Design review of a minibinder against a HigA antidote protein

The target was the addiction module antidote protein, HigA family, from Azospirillaceae.

Target sequence: MIIRREELEAVHPNLSDIVDATAAPFAPIHPGEILREEFLEPKGISAYRLAKDIGVPLTRITAILEGKRAITADTALRLSRYFRMSEGFWANLQAHHDIEVAKRALGDRLDTEVKALEAA

Starting binder sequence: MLTAEEFGKLFLKEMKKNKPKNLRKFFEELAKKYRVEAKSRIFIRVDGKLFILQVLPDGEEKLDVFDSGGKDPPTITVRPLN

The two are predicted to dock like this:
């Protein structure tokens, strides 16, 4: 006799379906995630090699890749030069991330605390 | 309904075929036409741009487009949301 997982769970209700609805459904995309997955991994470039090649501390690179540190303008220019991207690419990704984080932190407060200037 | 990967491949194929002038609008219309699976994130690098489509749990879509520059071949990467 074979008992399907669905049948077993029906006897023991699954209470985990709420957890994903109450967490922030999507973390804002950190530019370090894009750097790791779209640039470093496909090209086989280590964090060590990247730090050496663009002239920044390894600890800065690893913190960026872990999503723990912002990409400053200096680092953004170095990355754009290194990967032959537009100068603003990394800075724009960072700014987008910062806005998304701020929007989630502010929630309704932006609308309730700040009145828009009247249009001309 | 398409998976995120199927949509990315479709987008690149239709872009080459139709050569649209407004890539953002073309992407948005294609995403609505074919309905993409929810809770997915698609990264498409093509023509010096990065397109990021997120399909939220409720099916709402969020598209961000960045000028990336560069001449790398087109890529498609699919990530789960979170």
């Amino acid at each position: 006799m074979i008992i399907r997982r669905e049948e077993l769970e029906a006897v023991h209700p699954n209470l985990s379906d709420i957890v994903d609805a109450t967490a922030a459904p999507f973390a804002p995309i950190h530019p370090g995630e894009i750097l790791r997955e779209e640039f470093l991994e496909p090209k086989g470039i280590s964090a060590y090699r990247l730090a050496k090649d663009i002239g920044v501390p390894l600890t800065r690179i690893t913190a960026i890749l872990e999503g723990k540190r912002a990409i400053t303008a200096d680092t953004a220019l170095r990355l754009s030069r290194y990967f032959r991207m537009s100068e603003g690419f990394w800075a724009n990704l960072q700014a987008h991330h910062d806005i998304e984080v701020a929007k989630r932190a502010l929630g309704d407060r932006l609308d309730t605390e700040v009145k828009a200037l009247e249009a001309a | 309904m398409l998976t995120a990967e199927e949509f990315g491949k479709l987008f690149l194929k239709e872009m080459k075929k139709n050569k649209p002038k407004n890539l953002r609008k073309f992407f948005e219309e294609l995403a609505k036409k074919y309905r993409v699976e929810a809770k997915s994130r698609i990264f498409i690098r093509v023509d010096g741009k990065l397109f990021i489509l997120q399909v939220l749990p409720d099916g709402e879509e969020k598209l961000d487009v960045f000028d990336s520059g560069g001449k790398d071949p087109p890529t498609i990467t699919v990530r789960p949301l979170n």

All structures and binding effects here are model predictions, and experiments might show something different.

1. The first variant added Asp67Ser and Thr75Glu to the starting design, which served as the parent, meaning the best design so far. Binder Asp67 had hydrogen-bonded through the backbone to target Ser86, and Thr75 had grazed target Glu38. Under these mutations, predicted affinity went down. No reliable pose emerged. A glutamate beside target Glu38 may have been repelled, although the two changes were not separated.

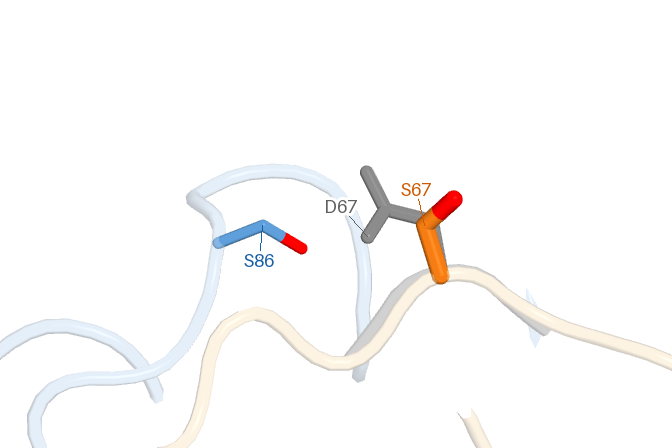
Asp67Ser near target Ser86, superposed on the parent's pose, with the old side chain gray, the new one orange and target residues blue. Dashes in these pictures mark polar contacts in a single prediction; the discussion ignores those that don't recur across predictions.

2. Pro57Phe and Lys62Arg changed a binder loop proline that rested on target Phe26 and a strand 3 lysine that formed a salt bridge with target Glu100. The computed outcome was a binder likely much looser than the parent. Its placement was uncertain. Arginine preserved the charge, so losing proline's restraint on the loop was a plausible cause, though either mutation could have been responsible.

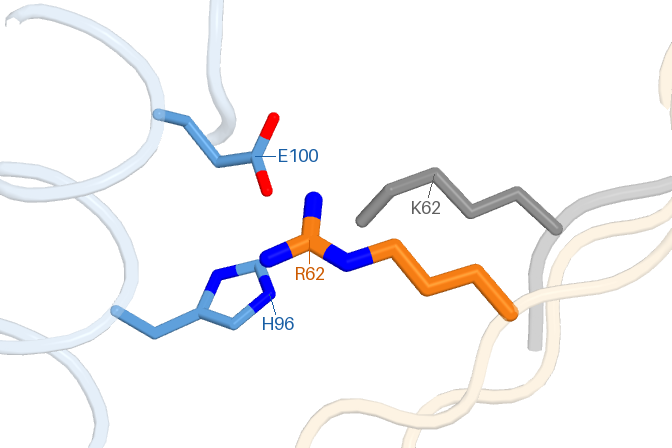
Lys62Arg with target His96 and Glu100, superposed on the parent's pose.

3. Arg41Val was paired with Gly69Leu. On binder strand 1, Arg41 had lain against target Ile29 and formed a salt bridge with Glu33, while loop residue Gly69 had brushed target Met85 and Ser86. The binder bearing both was predicted to engage the target far less tightly than the parent did. No dependable pose was found. Valine could not replace the salt bridge, and leucine may have crowded or strained the loop.

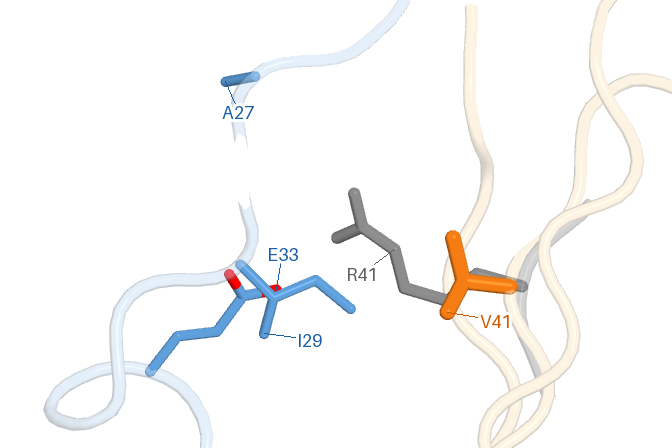
Arg41Val with target Ala27, Ile29 and Glu33, superposed on the parent's pose.

4. Leu56Ile altered a residue on binder strand 2 that packed against target Phe26. Against the target, this variant was predicted to perform far worse than the parent. It had no trustworthy pose, so contacts could not explain the result. Isoleucine is as hydrophobic as leucine but branches closer to the backbone, a shape that may have fitted poorly here.

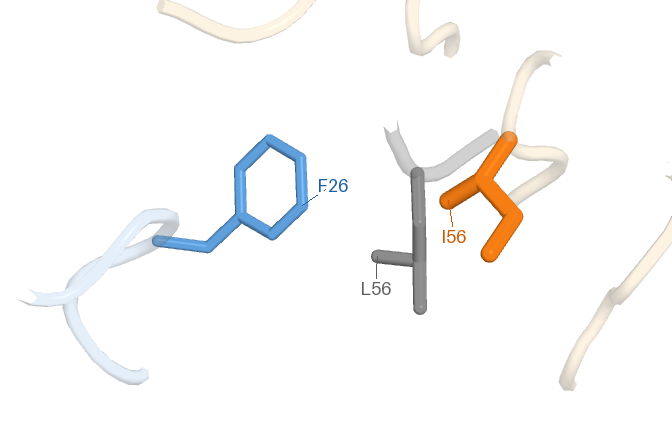
Leu56Ile beside target Phe26, superposed on the parent's pose.

5. Lys62Asn and Phe66Leu both fell on binder strand 3. Lys62 had paired with target Glu100, and Phe66 had sat against target Phe89, Asn92, Leu93 and His96. Under these mutations, modelled affinity dropped sharply. The complex could not be placed with confidence. Removing the positive charge and the aromatic ring together probably weakened the hold on this target helix, with the share of each unknown.

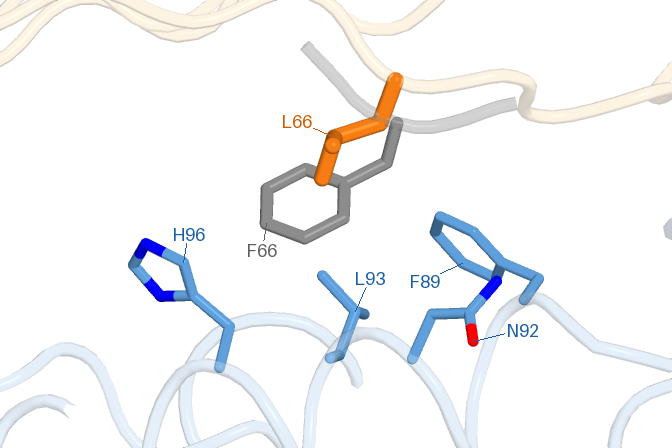
Phe66Leu with target Phe89, Asn92, Leu93 and His96, superposed on the parent's pose.

6. Glu60Lys and Glu61Gly replaced neighboring glutamates on binder strand 3, neither of which had a steady target contact. The prediction was a binder likely tighter than the parent. The pose shifted, and both new residues lightly touched target Phe26. Binder Gln54 and Lys62 gained packing against that ring, while Pro57 lost it. Shedding negative charge may have suited the glutamate-rich site, or glycine may have let the strand settle differently. This variant became the parent.

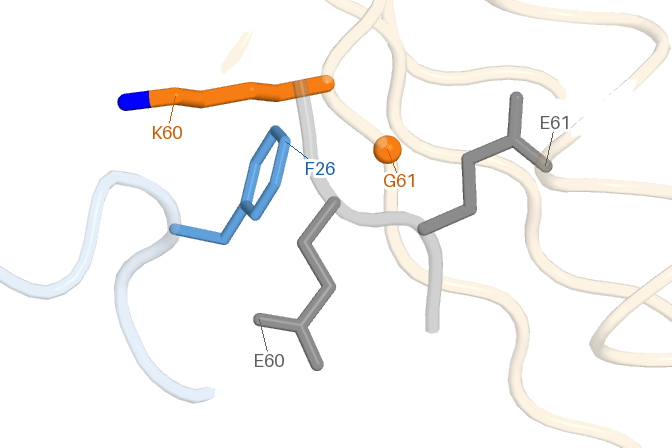
Glu60Lys and Glu61Gly near target Phe26.

7. Ile52Lys changed a residue on binder strand 2 that packed against target Ile29. The binder bearing it was expected to engage the target far less tightly than the parent did. No reliable pose was obtained. The likely cost was putting a charge into a hydrophobic contact, where it would give up water without gaining a partner.

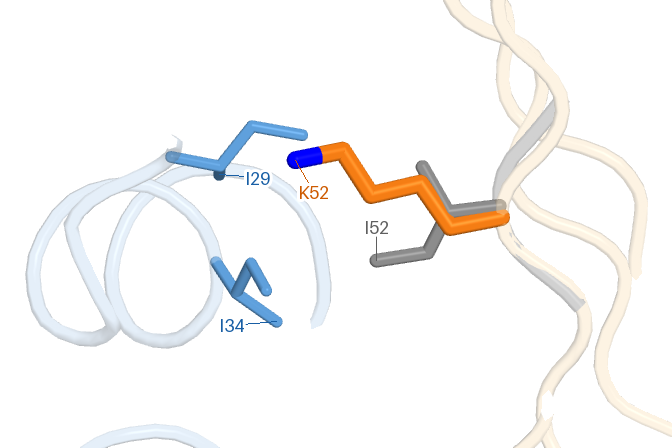
Ile52Lys with target Ile29 and Ile34, superposed on the parent's pose.

8. Ser68Val came with Pro80Glu. Binder loop residue Ser68 had made a backbone-to-backbone hydrogen bond with target Ser86 and packed against Phe89, whereas Pro80, on strand 4, had no consistent contact. Against the target, the variant performed worse than the parent in the prediction. In a shifted pose, Val68 kept both interactions and added packing on target Met85, while Glu80 found no steady partner. These contacts did not account for the decline, which could have come from either mutation.

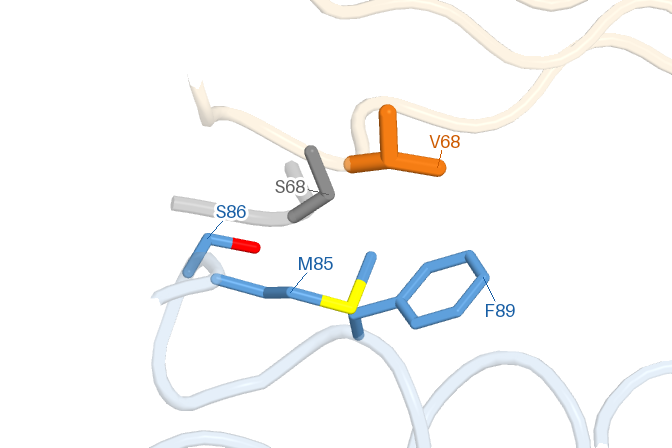
Ser68Val with target Met85, Ser86 and Phe89.

9. Val55Thr introduced a hydroxyl on binder strand 2, where valine had only grazed target Phe26. Under this mutation, predicted affinity held about steady. The pose moved, but threonine made the same marginal contact. Its similar shape and peripheral position probably made the added polarity unimportant. The parent was retained.

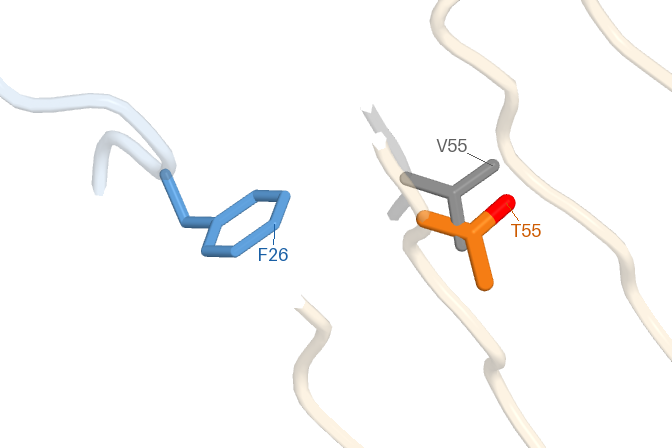
Val55Thr near target Phe26.

10. Arg41Phe was combined with Gly69His. In the parent, binder Arg41 packed against target Ile29 and formed salt bridges with Glu33 and Glu37, while Gly69 lightly touched target Ser86. The computed outcome was a binder likely much looser than the parent. Its pose was unresolved. As in variant 3, the arginine's charge was lost and the glycine gave way to a bulky residue, so the two possible causes remained entangled.

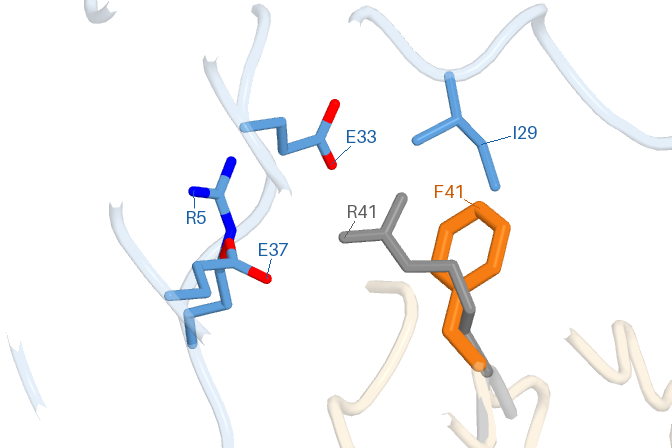
Arg41Phe with target Arg5, Ile29, Glu33 and Glu37, superposed on the parent's pose.

11. Gly70Asp added an acidic side chain to a binder loop position that had brushed target Arg84. The binder bearing it was predicted to engage the target more tightly than the parent did. Asp70 made only light contact with target Arg84 and Met85. Elsewhere, binder Arg45 gained a salt bridge with target Glu38, and Gly69 a backbone hydrogen bond to target Ser86. Aspartate may have steadied the loop or benefited from the nearby positive charge, although it formed no salt bridge itself. This variant became the parent.

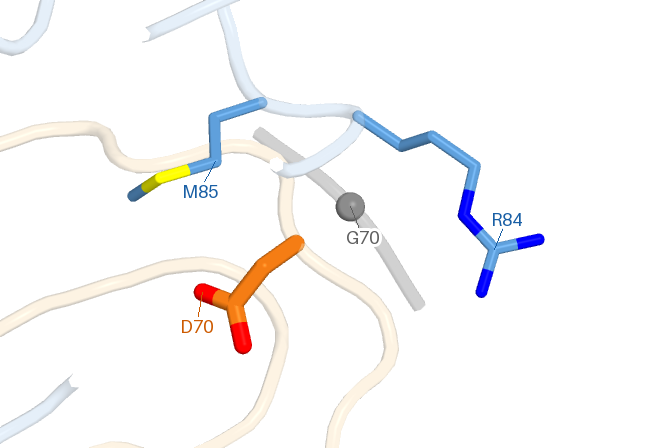
Gly70Asp with target Arg84 and Met85.

12. Asp72Tyr replaced a binder loop residue that formed a salt bridge with target Lys43. Against the target, this variant was modelled to perform about as well as the parent. Tyr72 packed against target Lys43 and Phe83 and hydrogen-bonded to the Phe83 backbone. The pose shifted, however, and binder Arg45 lost its salt bridge and hydrogen bond with target Glu38 and its packing on Phe39. Gains and losses appeared to cancel, and the mutation was not kept.

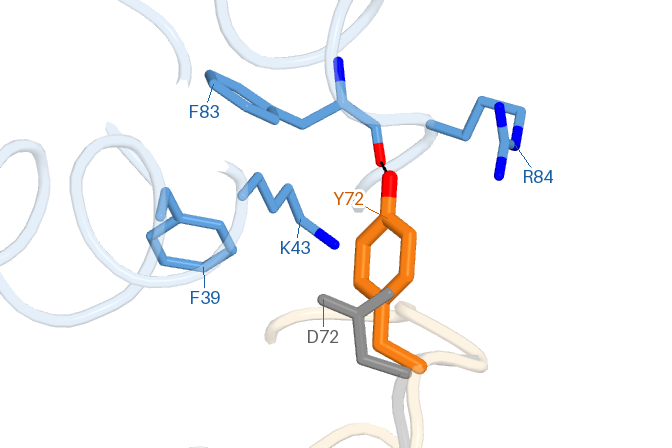
Asp72Tyr with target Phe39, Lys43, Phe83 and Arg84, the parent superposed on the new pose.

13. Gln54Tyr altered a residue on binder strand 2 that lay against target Phe26. Under this mutation, computed affinity stayed roughly level. Tyr54 reached both Phe26 and Ile29 of the target. As the pose adjusted, binder Arg41 gained packing on target Phe26 and Phe43 on target Ile29, while Leu56 lost target Pro25. The ring seemed to rearrange the packing without a net benefit, and the parent stood.

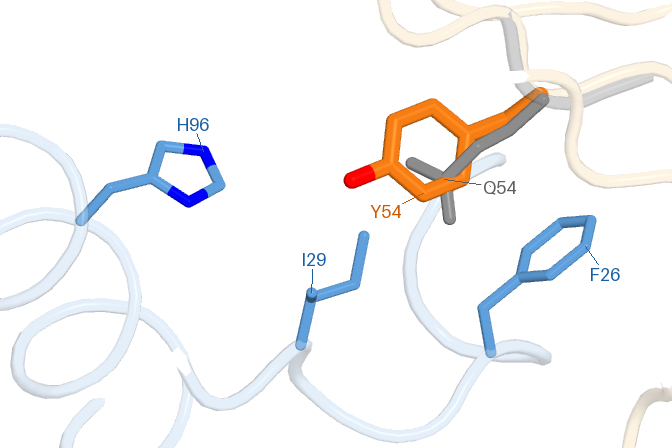
Gln54Tyr with target Phe26, Ile29 and His96, the parent superposed on the new pose.

14. Arg41Tyr was paired with Phe66Trp. Binder Arg41 had hydrogen-bonded to the backbone of target Ala27, packed against Ile29 and formed a salt bridge with Glu33. Binder Phe66 had contacted target Phe89, Asn92, Leu93 and His96. The prediction was a binder likely much looser than the parent. Tyr41 kept the hydrogen bond and packing but lost the salt bridge, and Trp66 touched the same residues as before. The pose shifted, separating binder Lys39 and Leu56 from target Pro25. The missing charge fitted the earlier results at position 41, but tryptophan's bulk could also have displaced the binder.

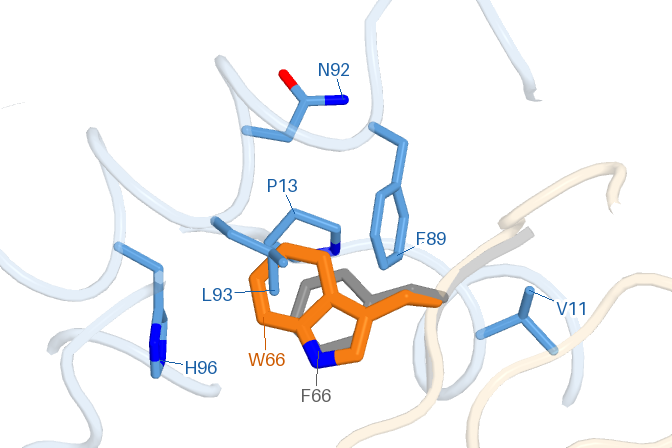
Phe66Trp with target Val11, Pro13, Phe89, Asn92, Leu93 and His96, the parent superposed on the new pose.

15. Val55Leu and Asn82Tyr changed a binder residue that grazed target Phe26 and the C-terminal residue, which had no steady contact. The binder bearing them was expected to engage the target about as tightly as the parent did. Despite a shift in pose, Leu55 still only brushed Phe26, and Tyr82 found no lasting partner. Both positions probably lay too far toward the margin to matter much, and neither mutation was kept.

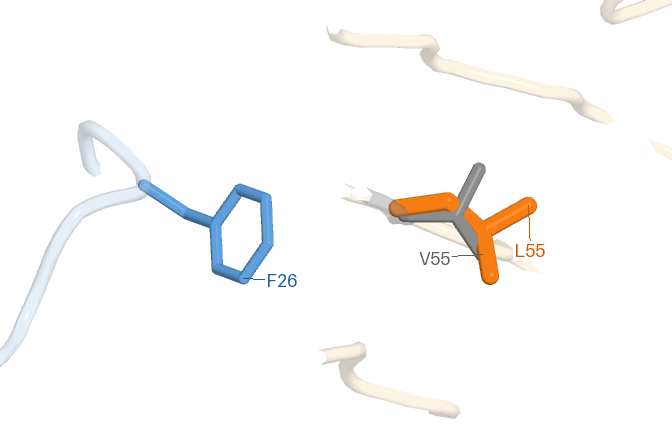
Val55Leu near target Phe26, the parent superposed on the new pose.

16. Phe43Tyr was combined with Leu56Ala. On binder strand 1, Phe43 had packed against target Glu38, while Leu56 had rested on target Pro25 and Phe26. Against the target, this variant was predicted to perform far better than the parent. Tyr43 packed against target Ile34, Glu37 and Glu38 and hydrogen-bonded to Glu37, whereas Ala56 only skimmed Phe26. Binder Arg41 gained a salt bridge with target Glu37. Binder Arg45 traded its hydrogen bond to the target Glu38 backbone for packing on that residue and came near the like-charged target Lys43. Binder Leu50 lost contact with target Ile34, and Phe66 with target Asn92. Tyrosine plausibly suited the acidic helix by adding a hydrogen-bond donor to the ring, but alanine may also have helped. Its tolerance suggested that isoleucine's problem in variant 4 was shape more than lost packing. Both mutations were kept.

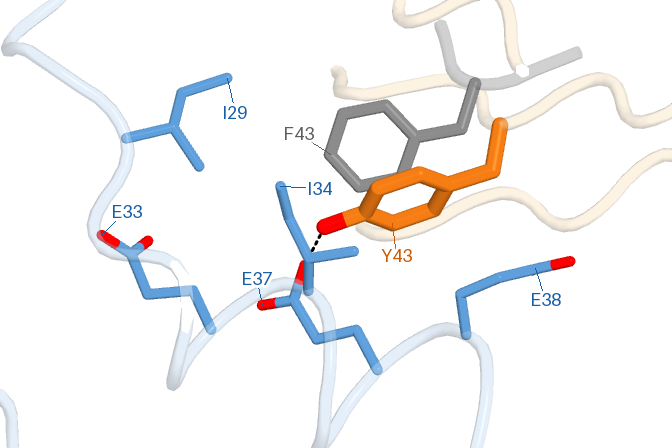
Phe43Tyr with target Ile29, Glu33, Ile34, Glu37 and Glu38.

Variant 16 was the best design overall, carrying Phe43Tyr, Leu56Ala, Glu60Lys, Glu61Gly and Gly70Asp. Its interface was modelled with confidence, and its predicted binding was far better than that of the starting design.

Final binder sequence: MLTAEEFGKLFLKEMKKNKPKNLRKFFEELAKKYRVEAKSRIYIRVDGKLFILQVAPDGKGKLDVFDSGDKDPPTITVRPLN

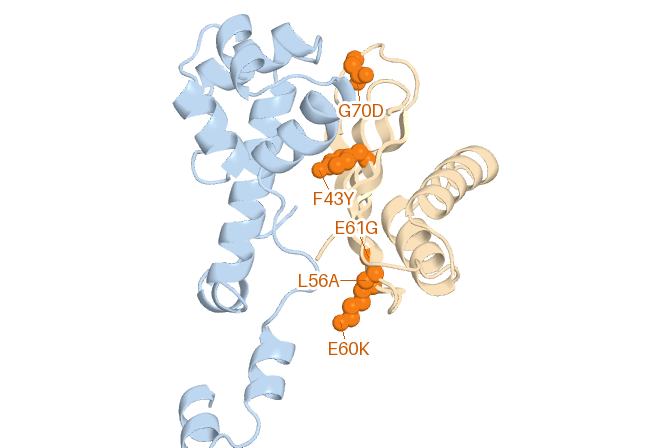
The final complex, with the target pale blue, the binder pale orange and side chains that differ from the start shown as orange spheres.

The predictions favored a binder that met the target's acidic stretch at Glu33, Glu37, Glu38 and Glu41 with positive charges and hydrogen-bond donors, supplied by binder Arg41, Tyr43, Arg45, Thr77 and Arg79. Alongside these, they favored hydrophobic side chains: binder Ile52 against target Ile29 and Ile34, Leu50 against target Phe89, and Phe66 against target Leu93 and His96. Binder Lys62 and Asp64 added polar links to target Glu100 and His96, respectively. At the edges, the preferred design packed around target Pro25 and Phe26 and held target Ser86 through the backbone of binder Ser68, with Gly69 and Asp70 beside it.

The clearest changes to avoid, each tested alone, were lysine at binder position 52 and isoleucine at 56. The predictions also disfavored variants that replaced Arg41, Lys62 or Phe66, enlarged Gly69, or put an acid near target Glu38, although that evidence came entirely from paired mutations. Positions 54, 55, 72 and 82 tolerated the substitutions tried, and extra aromatic contact at 54 or 72 brought no predicted gain.